Edits to a minibinder against an HTH crp-type domain-containing protein

The target is an HTH crp-type domain-containing protein from Bacillota, or possibly one domain of it.

Target sequence: MDDKMHELEIRIQKLTQVHATDRVRQLISLLIKDIGEKTDASTIRIPCPLTTTDLARMAGTSRETVSHVLQKYKASGKLMIESKIITITDPAFFMR

Starting binder sequence: PSAYARRMAERVRRWFEENGISEERARKILSFFLLVLLLAAANDDFPDDDDDVFLDDLDAAAQ

Predicted structure:
């Protein structure tokens, strides 16, 4: 049995037990860990086109909540979004 | 898989083809997304307050 898949299952179950804004942050942490690509020492690229609907479905929250949270992260310099691609500019924020 | 998950997978696969992403990487990323969506839907097929499936709006939301 794949240890990675089992770990992923545990982390996703934990998402359902936290508040919606924390669910979005922890989902981004999960994306960073499992599909993120380092572009340099302090930035990580999520190499696929995601929408607020996609993130909402994965986090189990509303699209409006995801939109507000992403705007907050962009405004505070935690991530950037260009051409449907999220680039994480402060990975430490998502890992704590 | 749900109808949403199939449409998302097709949309993302099309983007990968247009941007020259390798088949191996594309398969890995799509498998991850499908697994996450499956586990998130274990208690609920759709989020309660999100009846509308909107098109990609990250670019619009960035305005």
């Amino acid at each position: 049995m794949d240890d990675k898949m089992h770990e992923l299952e545990i982390r996703i179950q934990k998402l359902t037990q936290v508040h919606a804004t924390d669910r979005v942050r922890q989902l981004i942490s999960l994306l960073i860990k499992d599909i993120g690509e380092k572009t340099d020492a302090s930035t990580i690229r999520i190499p696929c086109p995601l929408t607020t609907t996609d993130l909402a479905r994965m986090a189990g929250t509303s699209r409006e909540t995801v939109s507000h949270v992403l705007q907050k992260y962009k405004a505070s310099g935690k991530l950037m979004i260009e051409s449907k691609i999220i680039t994480i500019t402060d990975p430490a924020f998502f890992m704590r | 898989p749900s109808a949403y998950a199939r449409r998302m997978a097709e949309r993302v696969r099309r983007w990968f083809e247009e941007n020259g992403i390798s088949e191996e990487r594309a398969r890995k990323i799509l498998s991850f997304f499908l697994l996450v969506l499956l586990l998130a839907a274990a208690n609920d097929d759709f989020p309660d307050d999100d009846d509308d499936v909107f098109l990609d709006d990250l670019d619009a939301a960035a305005q």

All structures here are computed, and every statement about binding is a prediction drawn from the score of a modeled interface, not a measurement.

Round 1 puts tyrosine in place of Ile29, a residue of the binder's second helix that rests against the target's Ile35. The edit is predicted to be helpful, and the variant becomes the parent sequence. The binder shifts, and Tyr29 keeps the Ile35 contact while reaching the target's Pro47 and hydrogen bonding to its Glu37. A ring tipped with a hydroxyl probably suits this nonpolar patch with an acidic edge.

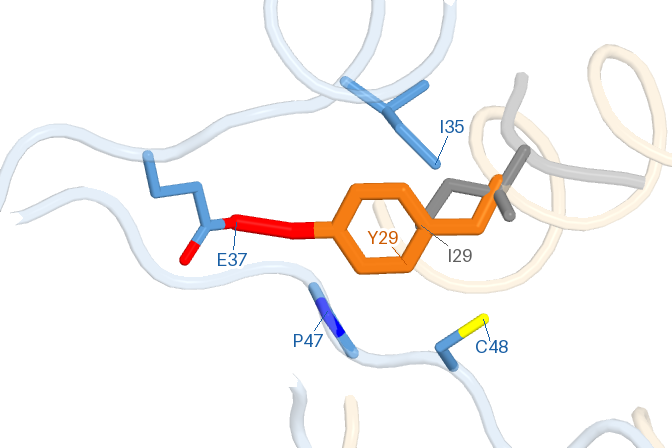
Tyrosine in place of Ile29 near target Ile35, Glu37 and Pro47, with the old side chain gray, the new one orange and target residues blue. Dashes in these pictures mark polar contacts in a single prediction; the text follows the consensus of the predictions, so the two can differ.

Round 2 tries tyrosine in place of Val36, which contacts the target's Ile12, Leu30 and Met58 from the second helix. This is expected to hurt greatly and is not kept. The variant cannot be placed reliably on the target, perhaps because the ring lacks room among its present neighbors.

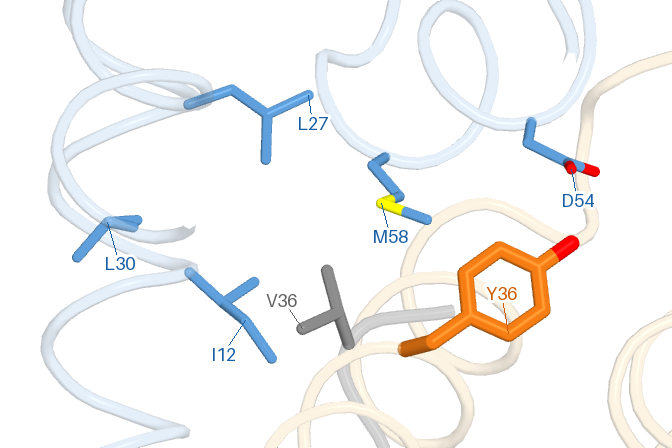
Tyrosine in place of Val36, with target Ile12, Leu30 and Met58.

Round 3 combines leucine in place of Phe33, tyrosine in place of Val36 and methionine in place of Leu37, all in the second helix. On the target, Phe33 touches Leu31, Ile35, Cys48, Leu50 and Met58, Val36 touches Ile12, Leu30 and Met58, and Leu37 touches Arg57 and Met58. The combination is superior by the score and is carried forward. Tyr36 lies against the target's Leu27, Leu30, Leu31 and Met58 and hydrogen bonds to Asp34 and the Leu30 backbone. Leu33 gives up only Leu31, and Met37 meets the target's Asp54 and Met58. Since tyrosine alone fares poorly, one or both companion edits appear to accommodate it, plausibly through the space that the smaller Leu33 frees.

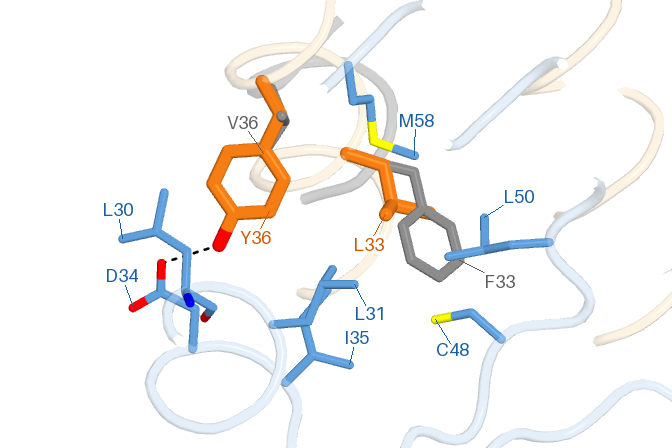
Leucine in place of Phe33 and tyrosine in place of Val36, with target Leu30, Leu31, Asp34 and Met58.

Round 4 introduces arginine in place of Glu17 in the first helix, with glutamine in place of Leu55 and glutamate in place of Ala60 in the third. None of the old residues contacts the target consistently. The edits are predicted to improve binding and join the parent sequence. The new side chains also make no lasting contact, although binder Met37 now reaches the target's Arg57. The contacts do little to explain the gain.

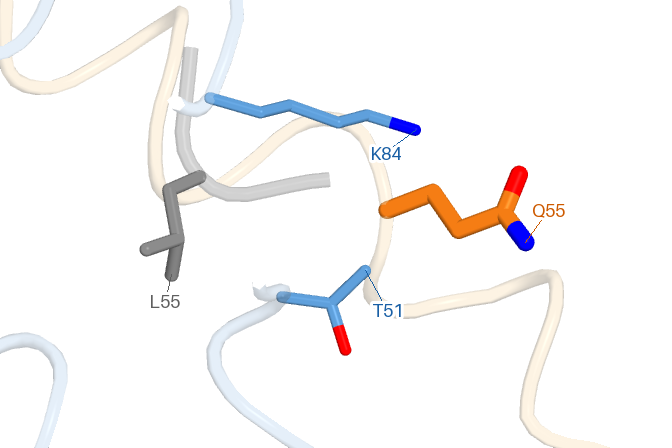
Glutamine in place of Leu55, with target Thr51 and Lys84.

Round 5 puts alanine in place of Phe32, whose ring extends from the second helix over the target's Asp34 and Ile35. The variant is inferior by the score and is dropped. Ala32 retains only Ile35, and binder Arg11 loses its hydrogen bond to the backbone of target Pro49. In this setting, the ring probably helps to seat the binder.

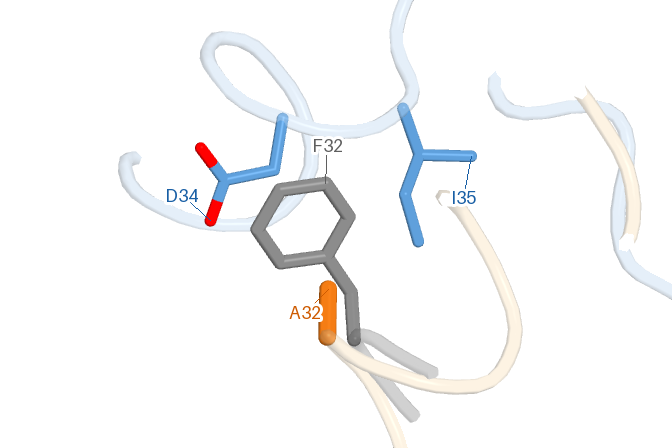
Alanine in place of Phe32, with target Asp34 and Ile35.

Round 6 brings leucine in place of Ala5 and phenylalanine in place of Met8 in the first helix, plus alanine in place of Asp49 in a loop. Met8 grazes the target's Asp54, and the others have no regular partner. Predicted to be harmful, the set is not adopted. Phe8 meets the target's Leu50 and Asp54, and Ala49 brushes its Arg57. The binder also moves, separating its Tyr29 from target Cys48 and its Leu33 from target Met58, losses that may outweigh the new packing.

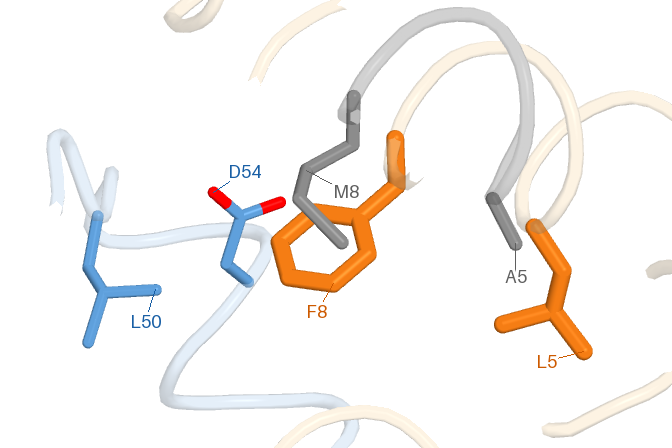
Phenylalanine in place of Met8 and leucine in place of Ala5, with target Leu50 and Asp54.

Round 7 has alanine in place of Val12 in the first helix and arginine in place of both Glu24 and Lys28 in the second. Val12 sits on the target's Pro49, Lys28 skims its Asp34, and Glu24 has no stable contact. These edits are predicted to impair binding severely and are discarded. No dependable complex emerges, so the cause cannot be assigned.

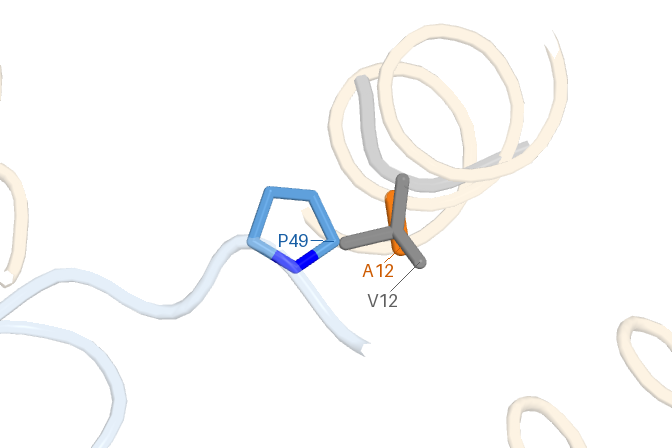
Alanine in place of Val12, with target Pro49.

Round 8 tests lysine in place of Met8, leucine in place of Met37 and aspartate in place of Phe54, one in each helix. On the target, Met8 grazes Asp54, Met37 covers Asp54, Arg57 and Met58, and Phe54 leans on Arg63. The variant is far inferior by the score, and the parent sequence stands. Its placement is uncertain, though a charge at position 8 or a branched side chain at 37 could fit poorly.

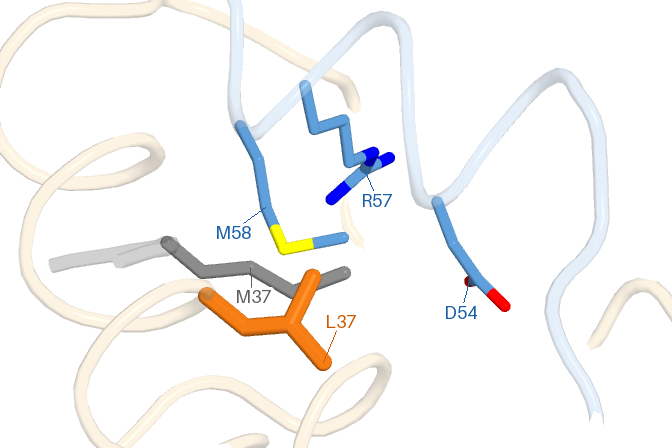
Leucine in place of Met37, with target Asp54, Arg57 and Met58.

Round 9 isolates aspartate in place of Phe54, removing the ring that leans on the target's Arg63. The edit is predicted to be harmless, but brings no clear gain and is not kept. The new aspartate has no persistent partner, while binder Asp56 forms a salt bridge with Arg63, which may compensate. The loss in round 8 therefore seems to require at least one of its other edits.

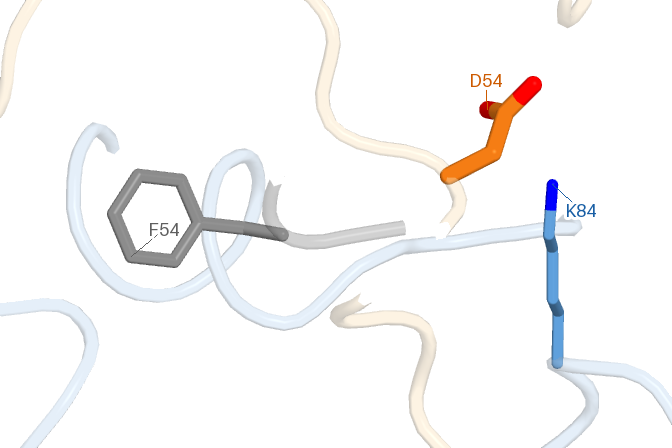
Aspartate in place of Phe54, with target Lys84.

Round 10 joins phenylalanine in place of Met8 with alanine in place of both Val12 and Phe32. On the target, Met8 grazes Asp54, Val12 contacts Pro49, and Phe32 covers Asp34 and Ile35. The result is about level by the score, leaving the parent sequence unchanged. In a shifted pose, Phe8 lies against the target's Leu50, Asp54 and Met58, while both alanines make only glancing contact. The added ring may offset the trimmed side chains. Each edit appeared earlier in an inferior variant, so their effects seem to depend on context.

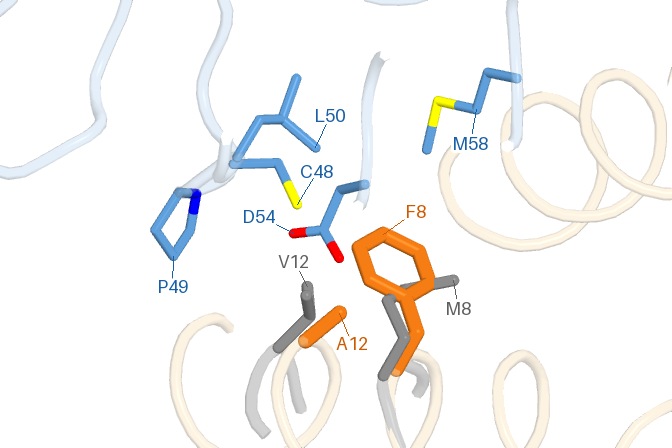
Phenylalanine in place of Met8 and alanine in place of Val12, with target Pro49, Leu50, Asp54 and Met58.

Round 11 puts glutamine in place of Arg11, asparagine in place of Lys28 and tyrosine in place of Leu58. From the first helix, Arg11 forms a salt bridge with the target's Asp54 and hydrogen bonds to its Pro49 backbone. Lys28 skims target Asp34, and Leu58, in the third helix, nestles among target Leu50, Thr51, Ile81 and Lys84. The edits are expected to hurt badly and are set aside. Without a trustworthy pose, a lost salt bridge and crowding at position 58 both remain possible causes.

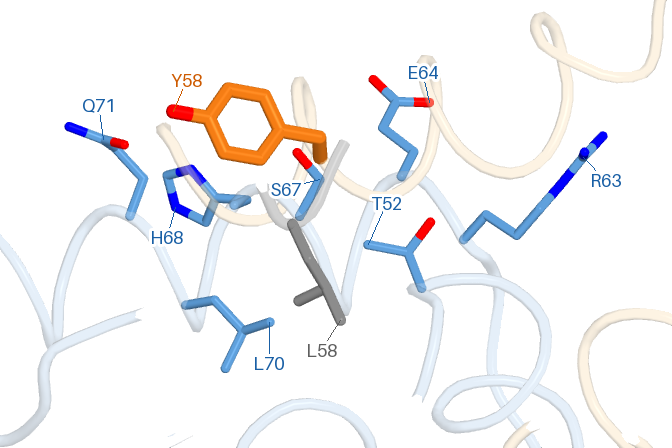
Tyrosine in place of Leu58, with target Thr52, Arg63 and Leu70.

Round 12 uses glutamine in place of Tyr36, isoleucine in place of Ala40 and arginine in place of Glu60. Tyr36 holds its hydrogen bonds and packing around the target's Leu30 and Asp34, Ala40 meets target Met58 a helical turn away, and Glu60 has no regular partner. The combination is predicted to be very harmful and is rejected. The binder shifts, and although Ile40 reaches the target's Gly60, Gln36 keeps only Met58. Losing the tyrosine's packing and hydrogen bonds is the likeliest cause.

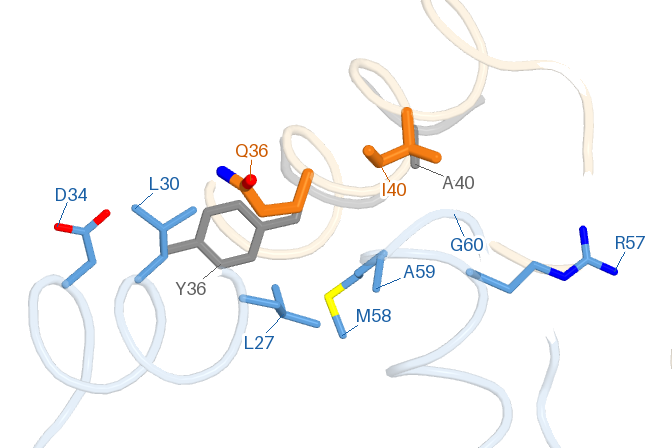
Glutamine in place of Tyr36 and isoleucine in place of Ala40, with target Leu30, Asp34, Met58 and Gly60.

Round 13 exchanges aromatics, with phenylalanine in place of Tyr4, tyrosine in place of Phe16 and tryptophan in place of Tyr36. In the first helix, Tyr4 contacts the target's Thr53 and Arg57 and hydrogen bonds to its Asp54, while Phe16 touches its Cys48. Tyr36 bonds to target Leu30 and Asp34. The changes are predicted to impair binding greatly and are not retained. No reliable structure results, but the hydroxyls removed at positions 4 and 36 may matter, as may tryptophan's bulk.

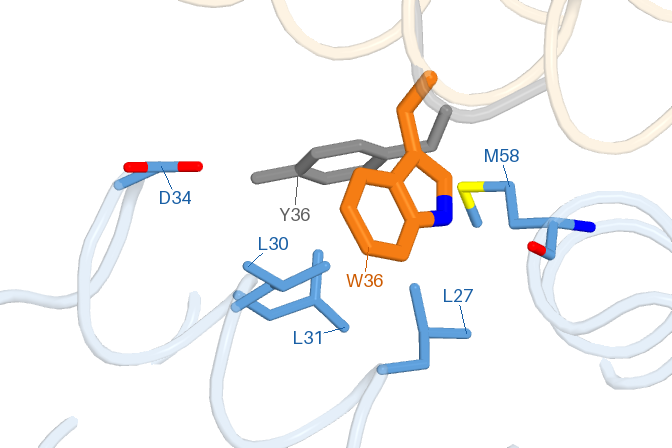
Tryptophan in place of Tyr36, with target Leu27, Leu30, Leu31 and Asp34.

Round 14 installs tyrosine in place of Arg11 and, in the third helix, tryptophan in place of Gln55 and glutamine in place of Ala62. Arg11 links the target's Pro49 and Asp54, Gln55 lacks a consistent partner, and Ala62 brushes target Lys74 and Ile81. Far inferior by the score, the variant is dropped. Its pose is unresolved, but tyrosine cannot replace the salt bridge, which may contribute.

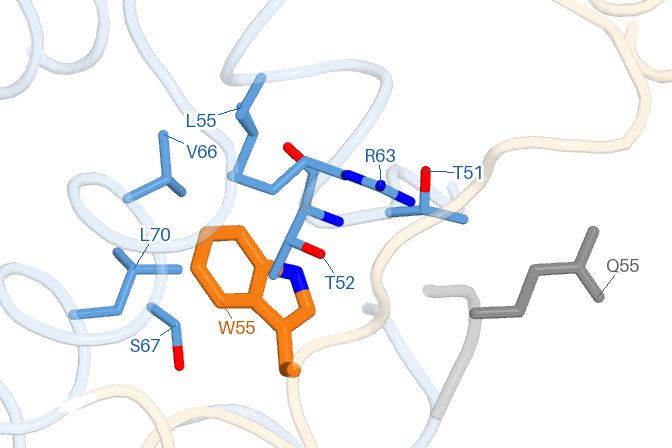
Tryptophan in place of Gln55, with target Thr51, Thr52 and Arg63.

Round 15 makes a single edit, lysine in place of Arg11, the partner of the target's Asp54 and Pro49 backbone. It is expected to hurt severely and is not kept. The binder has no well-defined placement even though the charge is preserved. Arginine's longer reach and branched hydrogen-bonding group are probably needed to engage both partners at once.

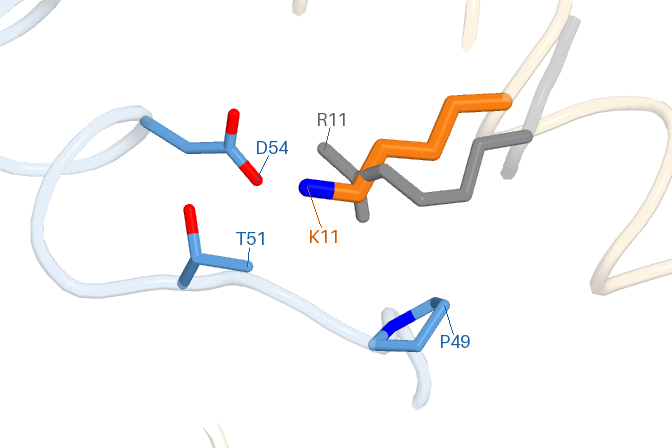
Lysine in place of Arg11, with target Pro49, Thr51 and Asp54.

Round 16 puts isoleucine in place of Leu58, which touches the target's Leu50, Thr51, Ile81 and Lys84. The edit is expected neither to help nor to hurt appreciably, and leucine stays. Ile58 trades Leu50 for target Thr52 and Leu70, and binder Asp57 gains a salt bridge with target Arg63. The site apparently accepts either aliphatic shape.

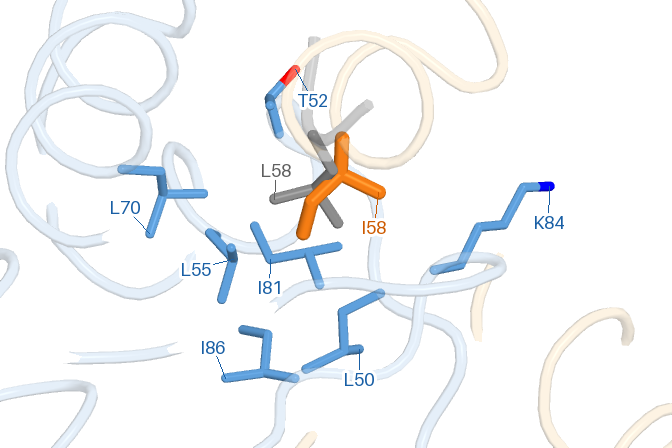
Isoleucine in place of Leu58, with target Leu50, Thr52, Leu70 and Ile81.

Round 17 combines histidine in place of Tyr4, lysine in place of Arg11 and glutamate in place of Ala62. Tyr4 and Arg11 both engage the target's Asp54, and Ala62 lightly contacts its Lys74 and Ile81. The set is predicted to be strongly harmful and is discarded. No credible complex is obtained. Lys11 alone could account for this, so little can be said of the other edits.

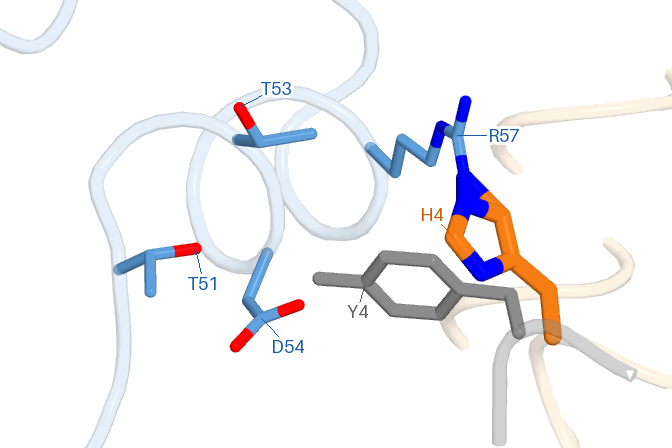
Histidine in place of Tyr4, with target Thr53, Asp54 and Arg57.

The best design is the parent sequence from round 4, far superior to the start by the score and with a confidently modeled interface. Its new residues are Arg17, Tyr29, Leu33, Tyr36, Met37, Gln55 and Glu60.

Final binder sequence: PSAYARRMAERVRRWFRENGISEERARKYLSFLLLYMLLAAANDDFPDDDDDVFQDDLDEAAQ

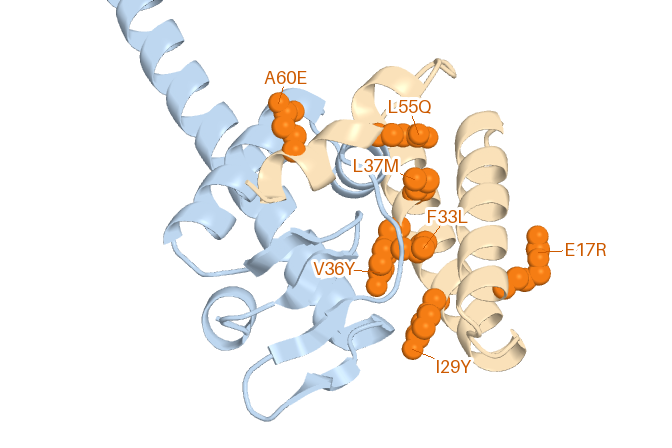
The final complex, with the target pale blue, the binder pale orange and side chains that differ from the start as orange spheres.

The predictions favor a first helix with arginine at position 11, spanning the target's Asp54 and Pro49 backbone. Binder Tyr4 also bonds to Asp54, and Val12, Trp15 and Phe16 cover target Cys48 and Pro49, though none of these four is tested alone. In the second helix, the predictions favor tyrosines at 29 and 36, which pair nonpolar packing with hydrogen bonds to target Glu37 and Asp34, respectively. Leucine at 33 and methionine at 37 accompany them, and phenylalanine is preferred to alanine at 32 unless other edits compensate. In the third helix, position 58 accepts leucine or isoleucine, and the ring at 54 is dispensable. The predictions argue against replacing Arg11, even with lysine, against adding Tyr36 while both Phe33 and Leu37 remain, and, less directly, against glutamine or tryptophan at 36.